# Redesigning a minibinder against a Bacteroidota PIG-L domain-containing protein

The target is a PIG-L domain-containing protein from Bacteroidota.

Target sequence: MSKILVVAPHPDDEVLGVGGTIKKKVNLGHEVYVAIVTNATKSDPVRYTEEKLINVRNEARKACGLLGVKEVFFEDFPAPALDQYPGHLMAQALSKIISETKAEVLFIPFRGDIHNDHKAVFDACMVAARPVGSYSVKKIYAYETMSETEWAYPFAGESFIPNKYESLSQDEFKAKLDAMSCYRSQIKSYPNPRSNEALEALSKYRGSTVSVDRAEAFMVIREID

Starting binder: SIAERLRNLTPEERREYMAQLFREYVKSGEYDERMASIFDIYNKYRRGDLSLEEAIEKIKRLE

In silico complex, binder last:
Amino acid sequence: MSKILVVAPHPDDEVLGVGGTIKKKVNLGHEVYVAIVTNATKSDPVRYTEEKLINVRNEARKACGLLGVKEVFFEDFPAPALDQYPGHLMAQALSKIISETKAEVLFIPFRGDIHNDHKAVFDACMVAARPVGSYSVKKIYAYETMSETEWAYPFAGESFIPNKYESLSQDEFKAKLDAMSCYRSQIKSYPNPRSNEALEALSKYRGSTVSVDRAEAFMVIREID
Amino acid sequence: SIAERLRNLTPEERREYMAQLFREYVKSGEYDERMASIFDIYNKYRRGDLSLEEAIEKIKRLE
């Protein structure tokens, strides 16, 4: 049994990138935690009210709970423009969550994603997970996020090139889609890259690249055994 | 009550108690604004934005 922390810049990133894998890990007896880093009310309180924040956080709790997540942590860092925020404060908050959960495995957003908040969270996670002192994090994986990863500019060295695959059962993939449905305000129709059809196509594509029915794909950032 | 349980627990016990409430909330299948607000208050306490007494007072108002 391992303790796993999934770090999401915004609500729903945790499901888009890791939803099937979360369900799979819970089914195998692992403890999975989710941290959602930002709060849109901090940068645009006219558009994003406190009522909307409570609602989206409730949707996140339902989605994560459906997947079997043990606890969901919310931070209040501003979105968007997280890259303008002092990164050491975010790393301190993430380090606290890692310490409380004793997380051994970390799933984080891919640094090359189009949204600067994903880059900022990636960098803060790498600081929080430094192998100093009595550290707990041994494995770090970057996940892809539809409409963030594939819409980014394809530079060498910044492209998402997966080298870790989590095969998913049909029930685990269904759980991912059911968790996405909890985000009522985020439901999208095809050809939107976050639609159910697009997510299914991605899971089948990633699965087929390693000769399994469905998969979620990751880049291994660091493993210490 | 939730407020009274939180007052009488250690910090580690509070986390486990709130995790239990979270699992029960998910099983209900209902959106409950009162419970969502209680989880948000606890989260602020956990990360140090509210004292325990401030969190208890806010939760009591929702019960």
């Amino acid at each position: 049994m391992s303790k796993i922390l999934v770090v999401a810049p915004h609500p729903d990133d945790e499901v888009l990138g890791v939803g099937g894998t979360i369900k799979k890990k819970v089914n195998l007896g692992h403890e999975v935690y989710v941290a959602i880093v930002t709060n849109a009310t901090k940068s645009d309180p006219v558009r994003y009210t406190e009522e909307k924040l409570i609602n989206v956080r409730n949707e996140a709790r339902k989605a994560c709970g459906l997947l079997g997540v043990k606890e969901v942590f919310f931070e209040d860092f501003p979105a968007p423009a997280l890259d303008q925020y002092p990164g050491h404060l975010m790393a301190q908050a993430l380090s606290k969550i890692i310490s409380e959960t004793k997380a051994e495995v970390l799933f984080i957003p891919f640094r090359g994603d189009i949204h600067n908040d994903h880059k900022a969270v990636f960098d803060a996670c790498m600081v929080a997970a430094r192998p100093v002192g009595s550290y707990s994090v041994k494995k770090i994986y970057a996940y892809e996020t539809m409409s963030e990863t594939e819409w980014a500019y394809p530079f060498a060295g910044e492209s998402f090139i997966p080298n870790k695959y989590e095969s998913l059962s049909q029930d685990e993939f269904k759980a991912k889609l059911d968790a996405m449905s909890c985000y009522r305000s985020q439901i999208k129709s095809y050809p939107n890259p976050r639609s159910n059809e697009a997510l299914e196509a991605l899971s089948k594509y990633r699965g087929s690249t390693v000769s399994v029915d469905r998969a979620e794909a990751f880049m291994v950032i660091r493993e210490i055994d | 009550s939730i407020a009274e349980r939180l007052r009488n627990l250690t910090p580690e016990e509070r986390r486990e108690y709130m995790a239990q409430l979270f699992r029960e909330y998910v099983k209900s299948g209902e959106y409950d604004e009162r419970m969502a607000s209680i989880f948000d208050i606890y989260n602020k306490y956990r990360r140090g934005d509210l004292s325990l007494e401030e969190a208890i007072e806010k939760i009591k108002r929702l019960e």

All structures here are predictions, and every effect on binding is computed from them rather than measured.

## Design 1: F22A and Y42L

The starting binder is the first baseline. Its F22, in helix 2, rests against target R61, G65, K70 and V72, while Y42, in helix 3, only grazes target E71.

Computed binding goes down, so both replacements are dropped. Neither A22 nor L42 keeps a consistent contact. Position 22 is the likelier cause, since a methyl group cannot cover the surface that the ring did.

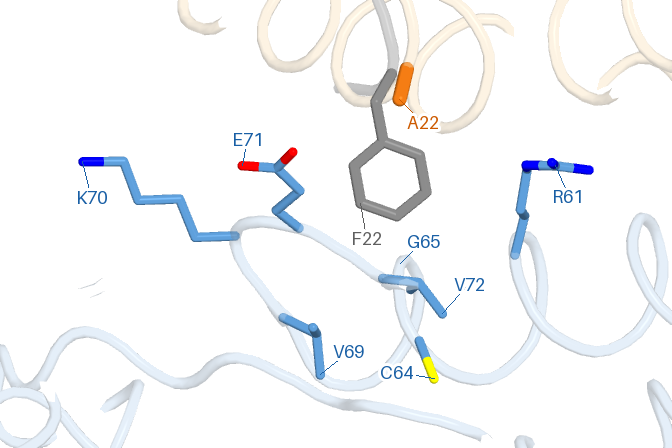
F22A beside target R61, G65, K70 and V72, with the old side chain gray, the new one orange and target residues blue. Throughout, dashed lines are the polar contacts of just the one model drawn; a bond that most other predictions lack is treated as absent in the text.

## Design 2: A36V and S37D

Both positions lie in helix 3. A36 touches target N58, and S37 has no lasting contact.

Predicted binding is improved, and this becomes the baseline. V36 still meets N58, D37 stays clear of the target, and the binder's E30 loses a backbone hydrogen bond to target K62. Valine may fit a little more snugly, but the contacts do not explain the gain.

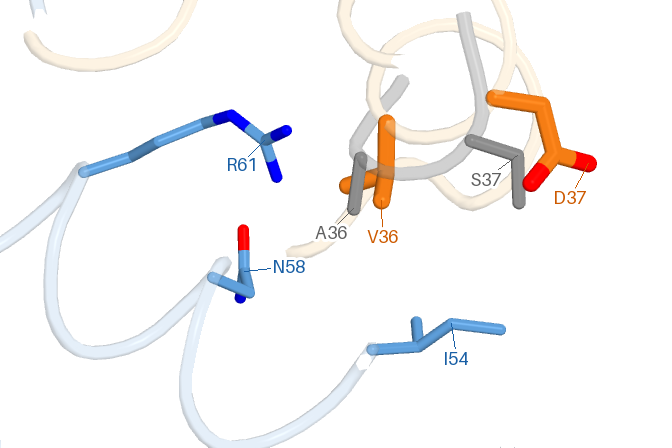
A36V and S37D with target I54, N58 and R61.

## Design 3: R15Y and Y31W

R15, in helix 2, lies against target E71 and forms a salt bridge with it. Y31, in the loop between helices 2 and 3, touches target N58.

Computed binding goes down sharply, and the baseline stays. The model cannot place this binder reliably, so there are no new contacts to read. Losing the charge pair or crowding the loop with tryptophan could each be responsible.

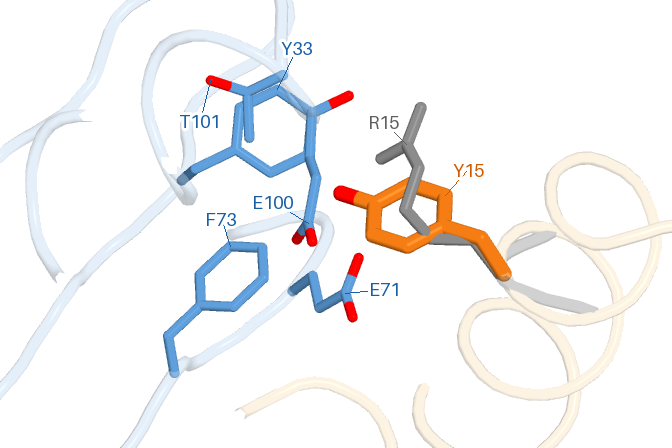
R15Y overlaid on the earlier pose, near target Y33, E71 and E100.

## Design 4: F22W, D37S and N43E

F22 covers target R61, G65 and K70, and D37 makes no regular contact. N43, in helix 3, sits against target F74 and hydrogen-bonds to its backbone.

Computed binding goes up, and all three replacements carry forward. W22 additionally reaches target C64, V69, E71 and V72, and hydrogen-bonds to the backbone of R61. E43 keeps both F74 interactions, while S37 stays off the interface. The larger ring with its NH donor is a plausible source of the gain, though it is not tested alone.

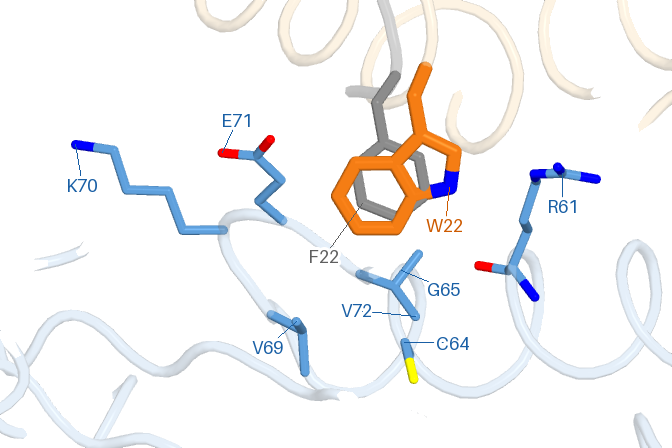
F22W among target R61, C64, G65, V69 and V72.

## Design 5: Y31F and R47E

Y31 touches target N58. R47, in helix 3, forms a salt bridge with target D76, leans on E75 and hydrogen-bonds to the F74 backbone, although it is also near the positive R57.

Predicted binding is greatly reduced, with no dependable binding mode, and the pair is discarded. Glutamate at 47 would face two acidic target residues, so repulsion is a reasonable guess. The missing hydroxyl at 31 may also matter.

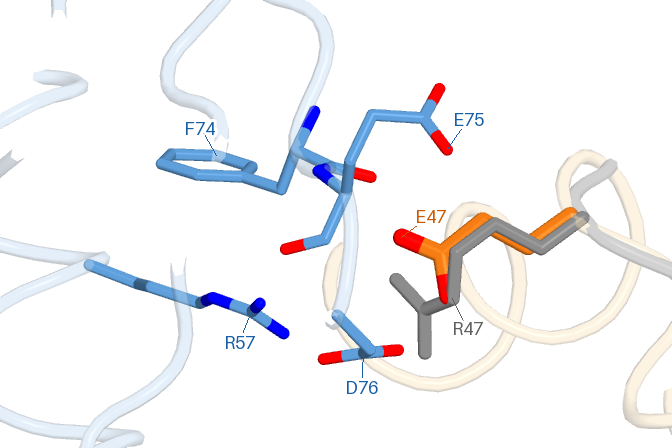
R47E with target R57, F74, E75 and D76.

## Design 6: Y25R and V36R

Y25, in helix 2, hydrogen-bonds to target N58 and lies along K62. V36 also meets N58.

The baseline holds, as computed binding goes far down and the binder's placement becomes uncertain. Two long, positive side chains probably suit this spot poorly, because the target helix already presents R61 and K62.

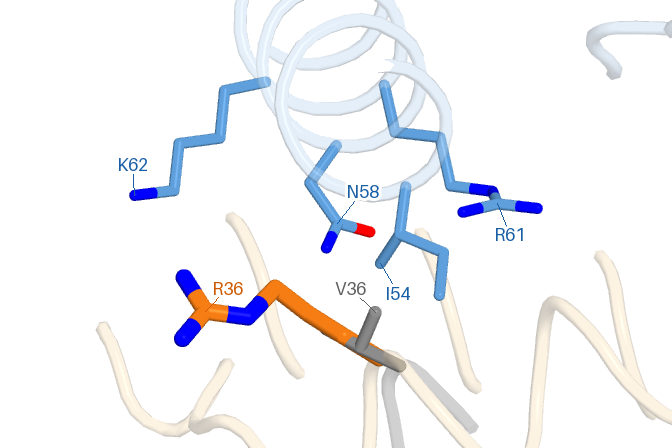
V36R near target I54, N58, R61 and K62.

## Design 7: Y25F and E43D

The first replacement removes the hydroxyl from Y25, which hydrogen-bonds to target N58. The second shortens E43, which contacts target F74 and bonds to its backbone.

Predicted binding is reduced, and neither is kept. F25 only brushes N58, and D43 trades F74 for a salt bridge with target R61. The new charge pair apparently does not make up for two lost hydrogen bonds.

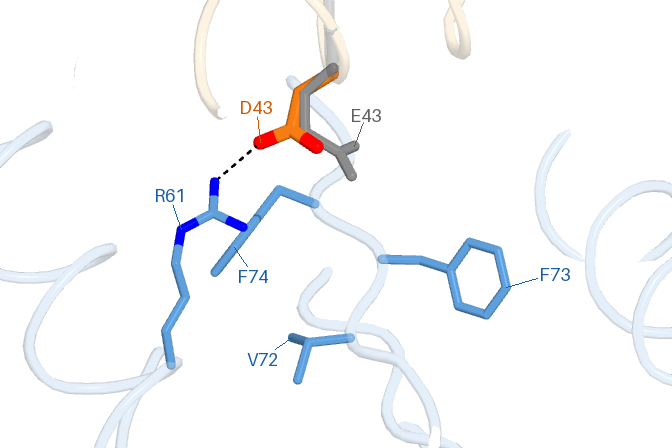
E43D with target R61, V72, F73 and F74.

## Design 8: R15A and R23Y

Both arginines are in helix 2. R15 pairs with target E71 and hydrogen-bonds to the backbone of E100, while R23 bonds to the backbone of target K70.

Computed binding goes down steeply, leaving the baseline in place. No trustworthy complex emerges. As in design 3, the R15 salt bridge is removed, which suggests that a positive partner for E71 matters, but both designs carry a second replacement.

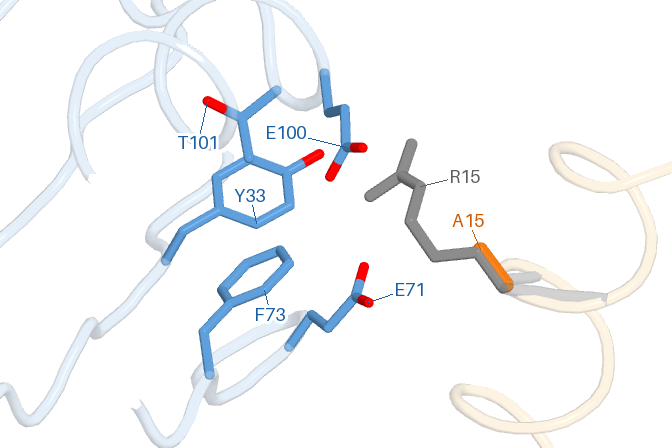
R15A superimposed on the earlier pose, with target E71, F73 and E100.

## Design 9: V26D, V36H and F39Y

These residues all face one target helix. V26, in helix 2, touches G65, while V36 and F39, in helix 3, touch N58 and R61 respectively.

Predicted binding is heavily reduced, so the set is dropped. The model finds no convincing arrangement. Aspartate may be costly to bury against glycine, and the larger residues at 36 and 39 may crowd the helix, but these effects cannot be separated.

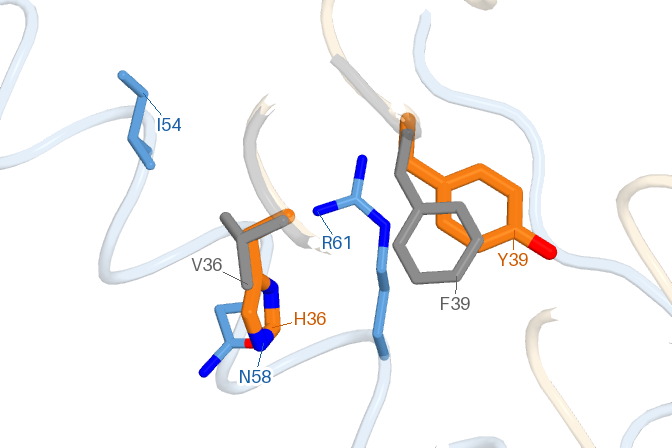
V36H and F39Y laid over the earlier pose, beside target I54, N58 and R61.

## Design 10: A19R and V36A

A19, in helix 2, touches target E71. V36, against target N58, returns to its starting identity.

Computed binding goes up, giving a new baseline. R19 forms a salt bridge with E71 and lies along target K70 despite their shared charge. A36 still touches N58. The binder's Y31 shifts from N58 to target E59, K62 and the C182 backbone, while R23 loses its hydrogen bond. The added salt bridge probably helps, and the loop's new contacts may too.

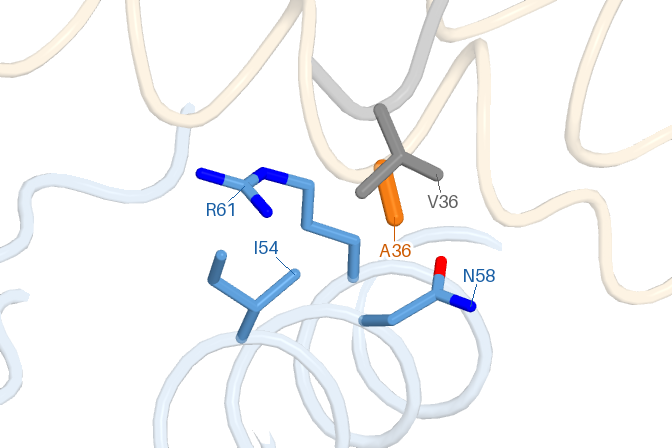
V36A with target I54, N58 and R61.

## Design 11: L21V and W22Y

L21, in helix 2, has no persistent target contact. Its neighbor W22 spreads over target R61, C64, G65 and V69 through V72, with a hydrogen bond to the R61 backbone.

Predicted binding is improved, and both replacements join the baseline. V21 remains off the interface. Y22 touches fewer residues but hydrogen-bonds to the backbones of both R61 and G65, so polar fit may count for more than ring size. Elsewhere, the binder's S28 gains a hydrogen bond to target K62, and R15 releases E71, which R19 still holds.

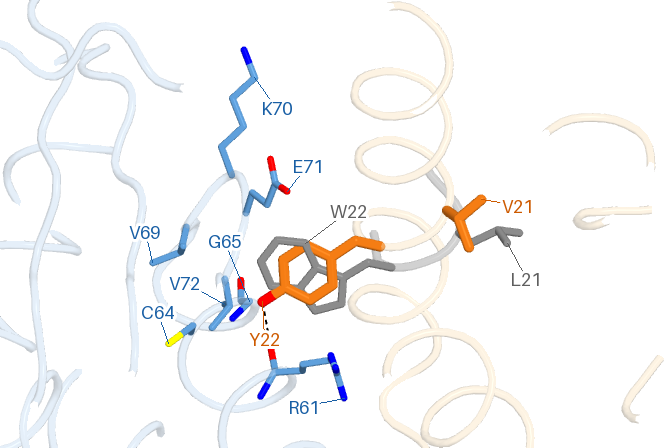
W22Y and L21V with target R61, G65, K70 and V72.

## Design 12: Y22W and Y25F

Y22 hydrogen-bonds to the target backbone at R61 and G65. Y25 bonds to target N58 and rests on K62.

Computed binding goes down by a wide margin, and both tyrosines stay. W22 regains its broad footprint but lacks the G65 bond. F25 touches N58 and K62 but no longer hydrogen-bonds to N58. Together with design 7, this suggests that the hydroxyl at 25 is valuable, although Y25F never appears alone.

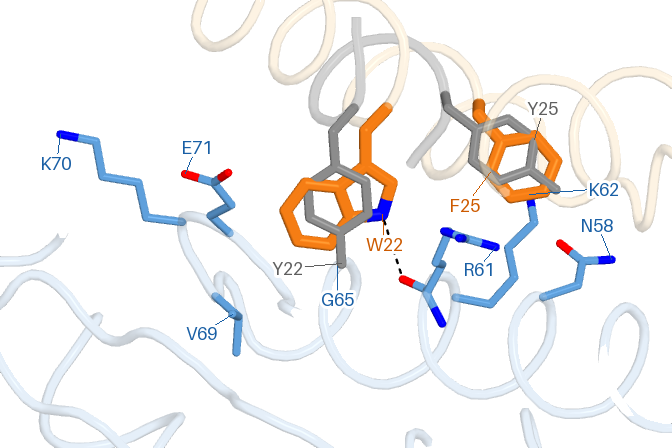
Y22W and Y25F near target N58, R61, K62 and G65.

## Design 13: R19E and R47L

Each arginine forms a salt bridge, R19 with target E71 and R47 with target D76. R47 also contacts E75 and the F74 backbone.

Predicted binding is much reduced, and the baseline is retained. E19 pairs with target K70 but sits near the negative E71. L47 merely touches D76, and the binder's E43 also loses its bond to F74. Weakening this polar network likely outweighs the new K70 pairing.

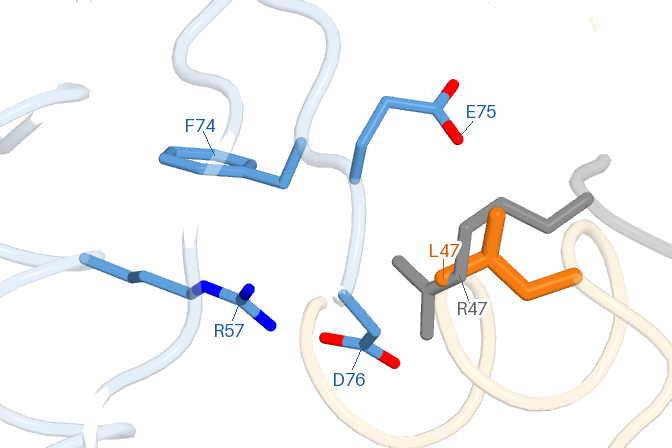
R47L beside target R57, F74, E75 and D76.

## Design 14: Y22K, G29D and E30K

Y22 fills the patch around target R61, G65, K70 and V72. In the loop, G29 skims target K62, and E30 makes a backbone hydrogen bond with it.

Computed binding goes down strongly, so none is adopted. K22 has no stable contact, while D29 and K30 interact much as their predecessors do. Losing the ring is the likeliest cause, as with F22A, and lysine also brings positive charge toward R61 and K70.

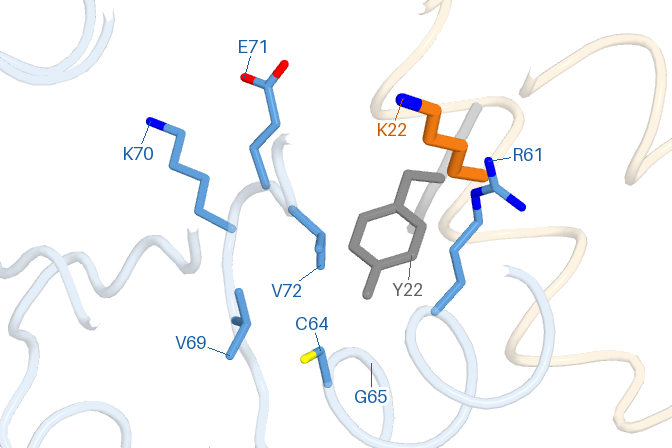
Y22K with target R61, G65, K70 and V72.

## Design 15: E30V and R46N

E30 has its backbone hydrogen bond with target K62. R46, in helix 3, lies against target F73, bonds to the F74 backbone and forms a salt bridge with E75.

Predicted binding is substantially reduced, and the baseline stands. V30 preserves the backbone bond, but N46 makes only glancing contact with target E71 and K96. A short, neutral asparagine probably cannot supply the reach and charge that arginine offers here.

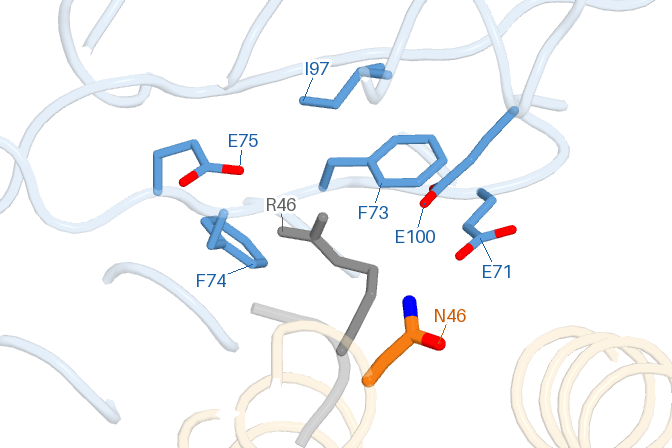
R46N near target E71, F73, F74 and E75.

## Design 16: V26D and A36Y

V26 sits against target G65, and A36 against target N58.

Computed binding goes down severely, and both are discarded. The binder's position is again unresolved. Alanine and valine are accommodated at 36, whereas arginine, histidine and tyrosine all appear in designs that lose heavily, suggesting limited room. V26D, shared with design 9, could also explain this loss.

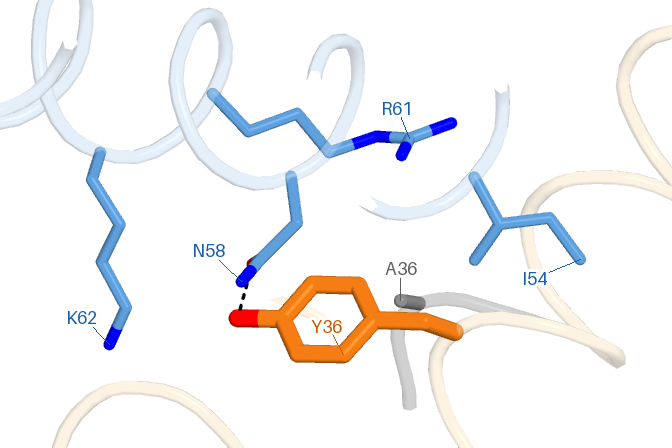
A36Y with target I54, N58, R61 and K62.

## Design 17: R19W and Y25L

R19 lies along target K70 and pairs with E71. Y25 hydrogen-bonds to target N58 and contacts K62.

Predicted binding is drastically reduced, so the baseline remains. The model offers no credible complex. Tryptophan cannot form the salt bridge and leucine has no hydroxyl for N58, so the design likely gives up two polar anchors at once.

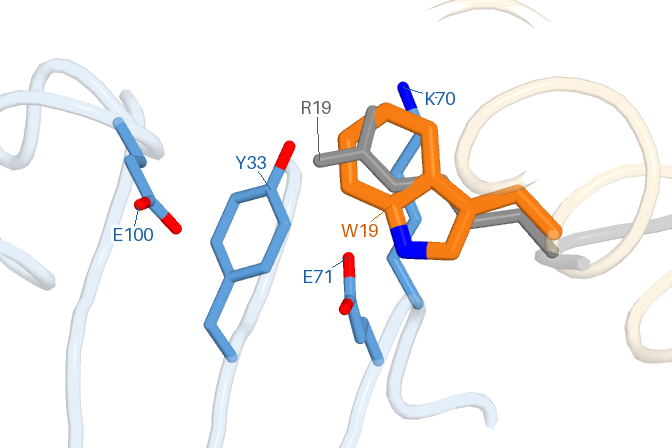
R19W near target Y33, K70, E71 and E100.

## What this target wants from a binder

Design 11 is the best overall, with a confidently modelled interface and predicted binding greatly improved over the start. It differs from the starting binder by A19R, L21V, F22Y and N43E.

Final binder: SIAERLRNLTPEERREYMRQVYREYVKSGEYDERMASIFDIYEKYRRGDLSLEEAIEKIKRLE

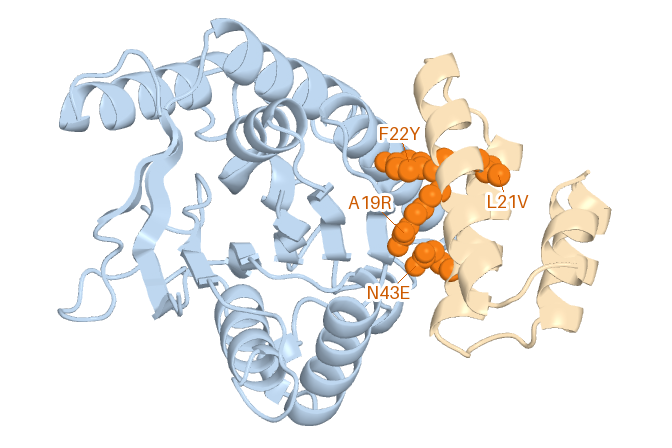
The final complex, with the target pale blue, the binder pale orange and side chains that differ from the start as orange spheres.

Because replacements always come in groups, each preference is an inference. Along the target helix from N58 to G65, the predictions favor an aromatic residue at binder position 22, especially tyrosine with its hydrogen bonds to the R61 and G65 backbones. They also favor tyrosine at 25 to bond with N58, and small nonpolar residues at 26 and 36. Binder Y31 and F39 add contacts with target K62 and R61, though their individual importance is less clear.

Along target E71 to D76, the predictions favor long, charged side chains: arginine at binder 19 for E71, at 46 for E75 and at 47 for D76. Binder position 43 suits a residue that can hydrogen-bond to the F74 backbone, as glutamate and asparagine do.

The changes to avoid, by these predictions, are removing the ring at 22 or the hydroxyl at 25, putting aspartate at 26 or 43, adding bulk beyond valine at 36, and stripping away the positive charges that face the target's acidic residues.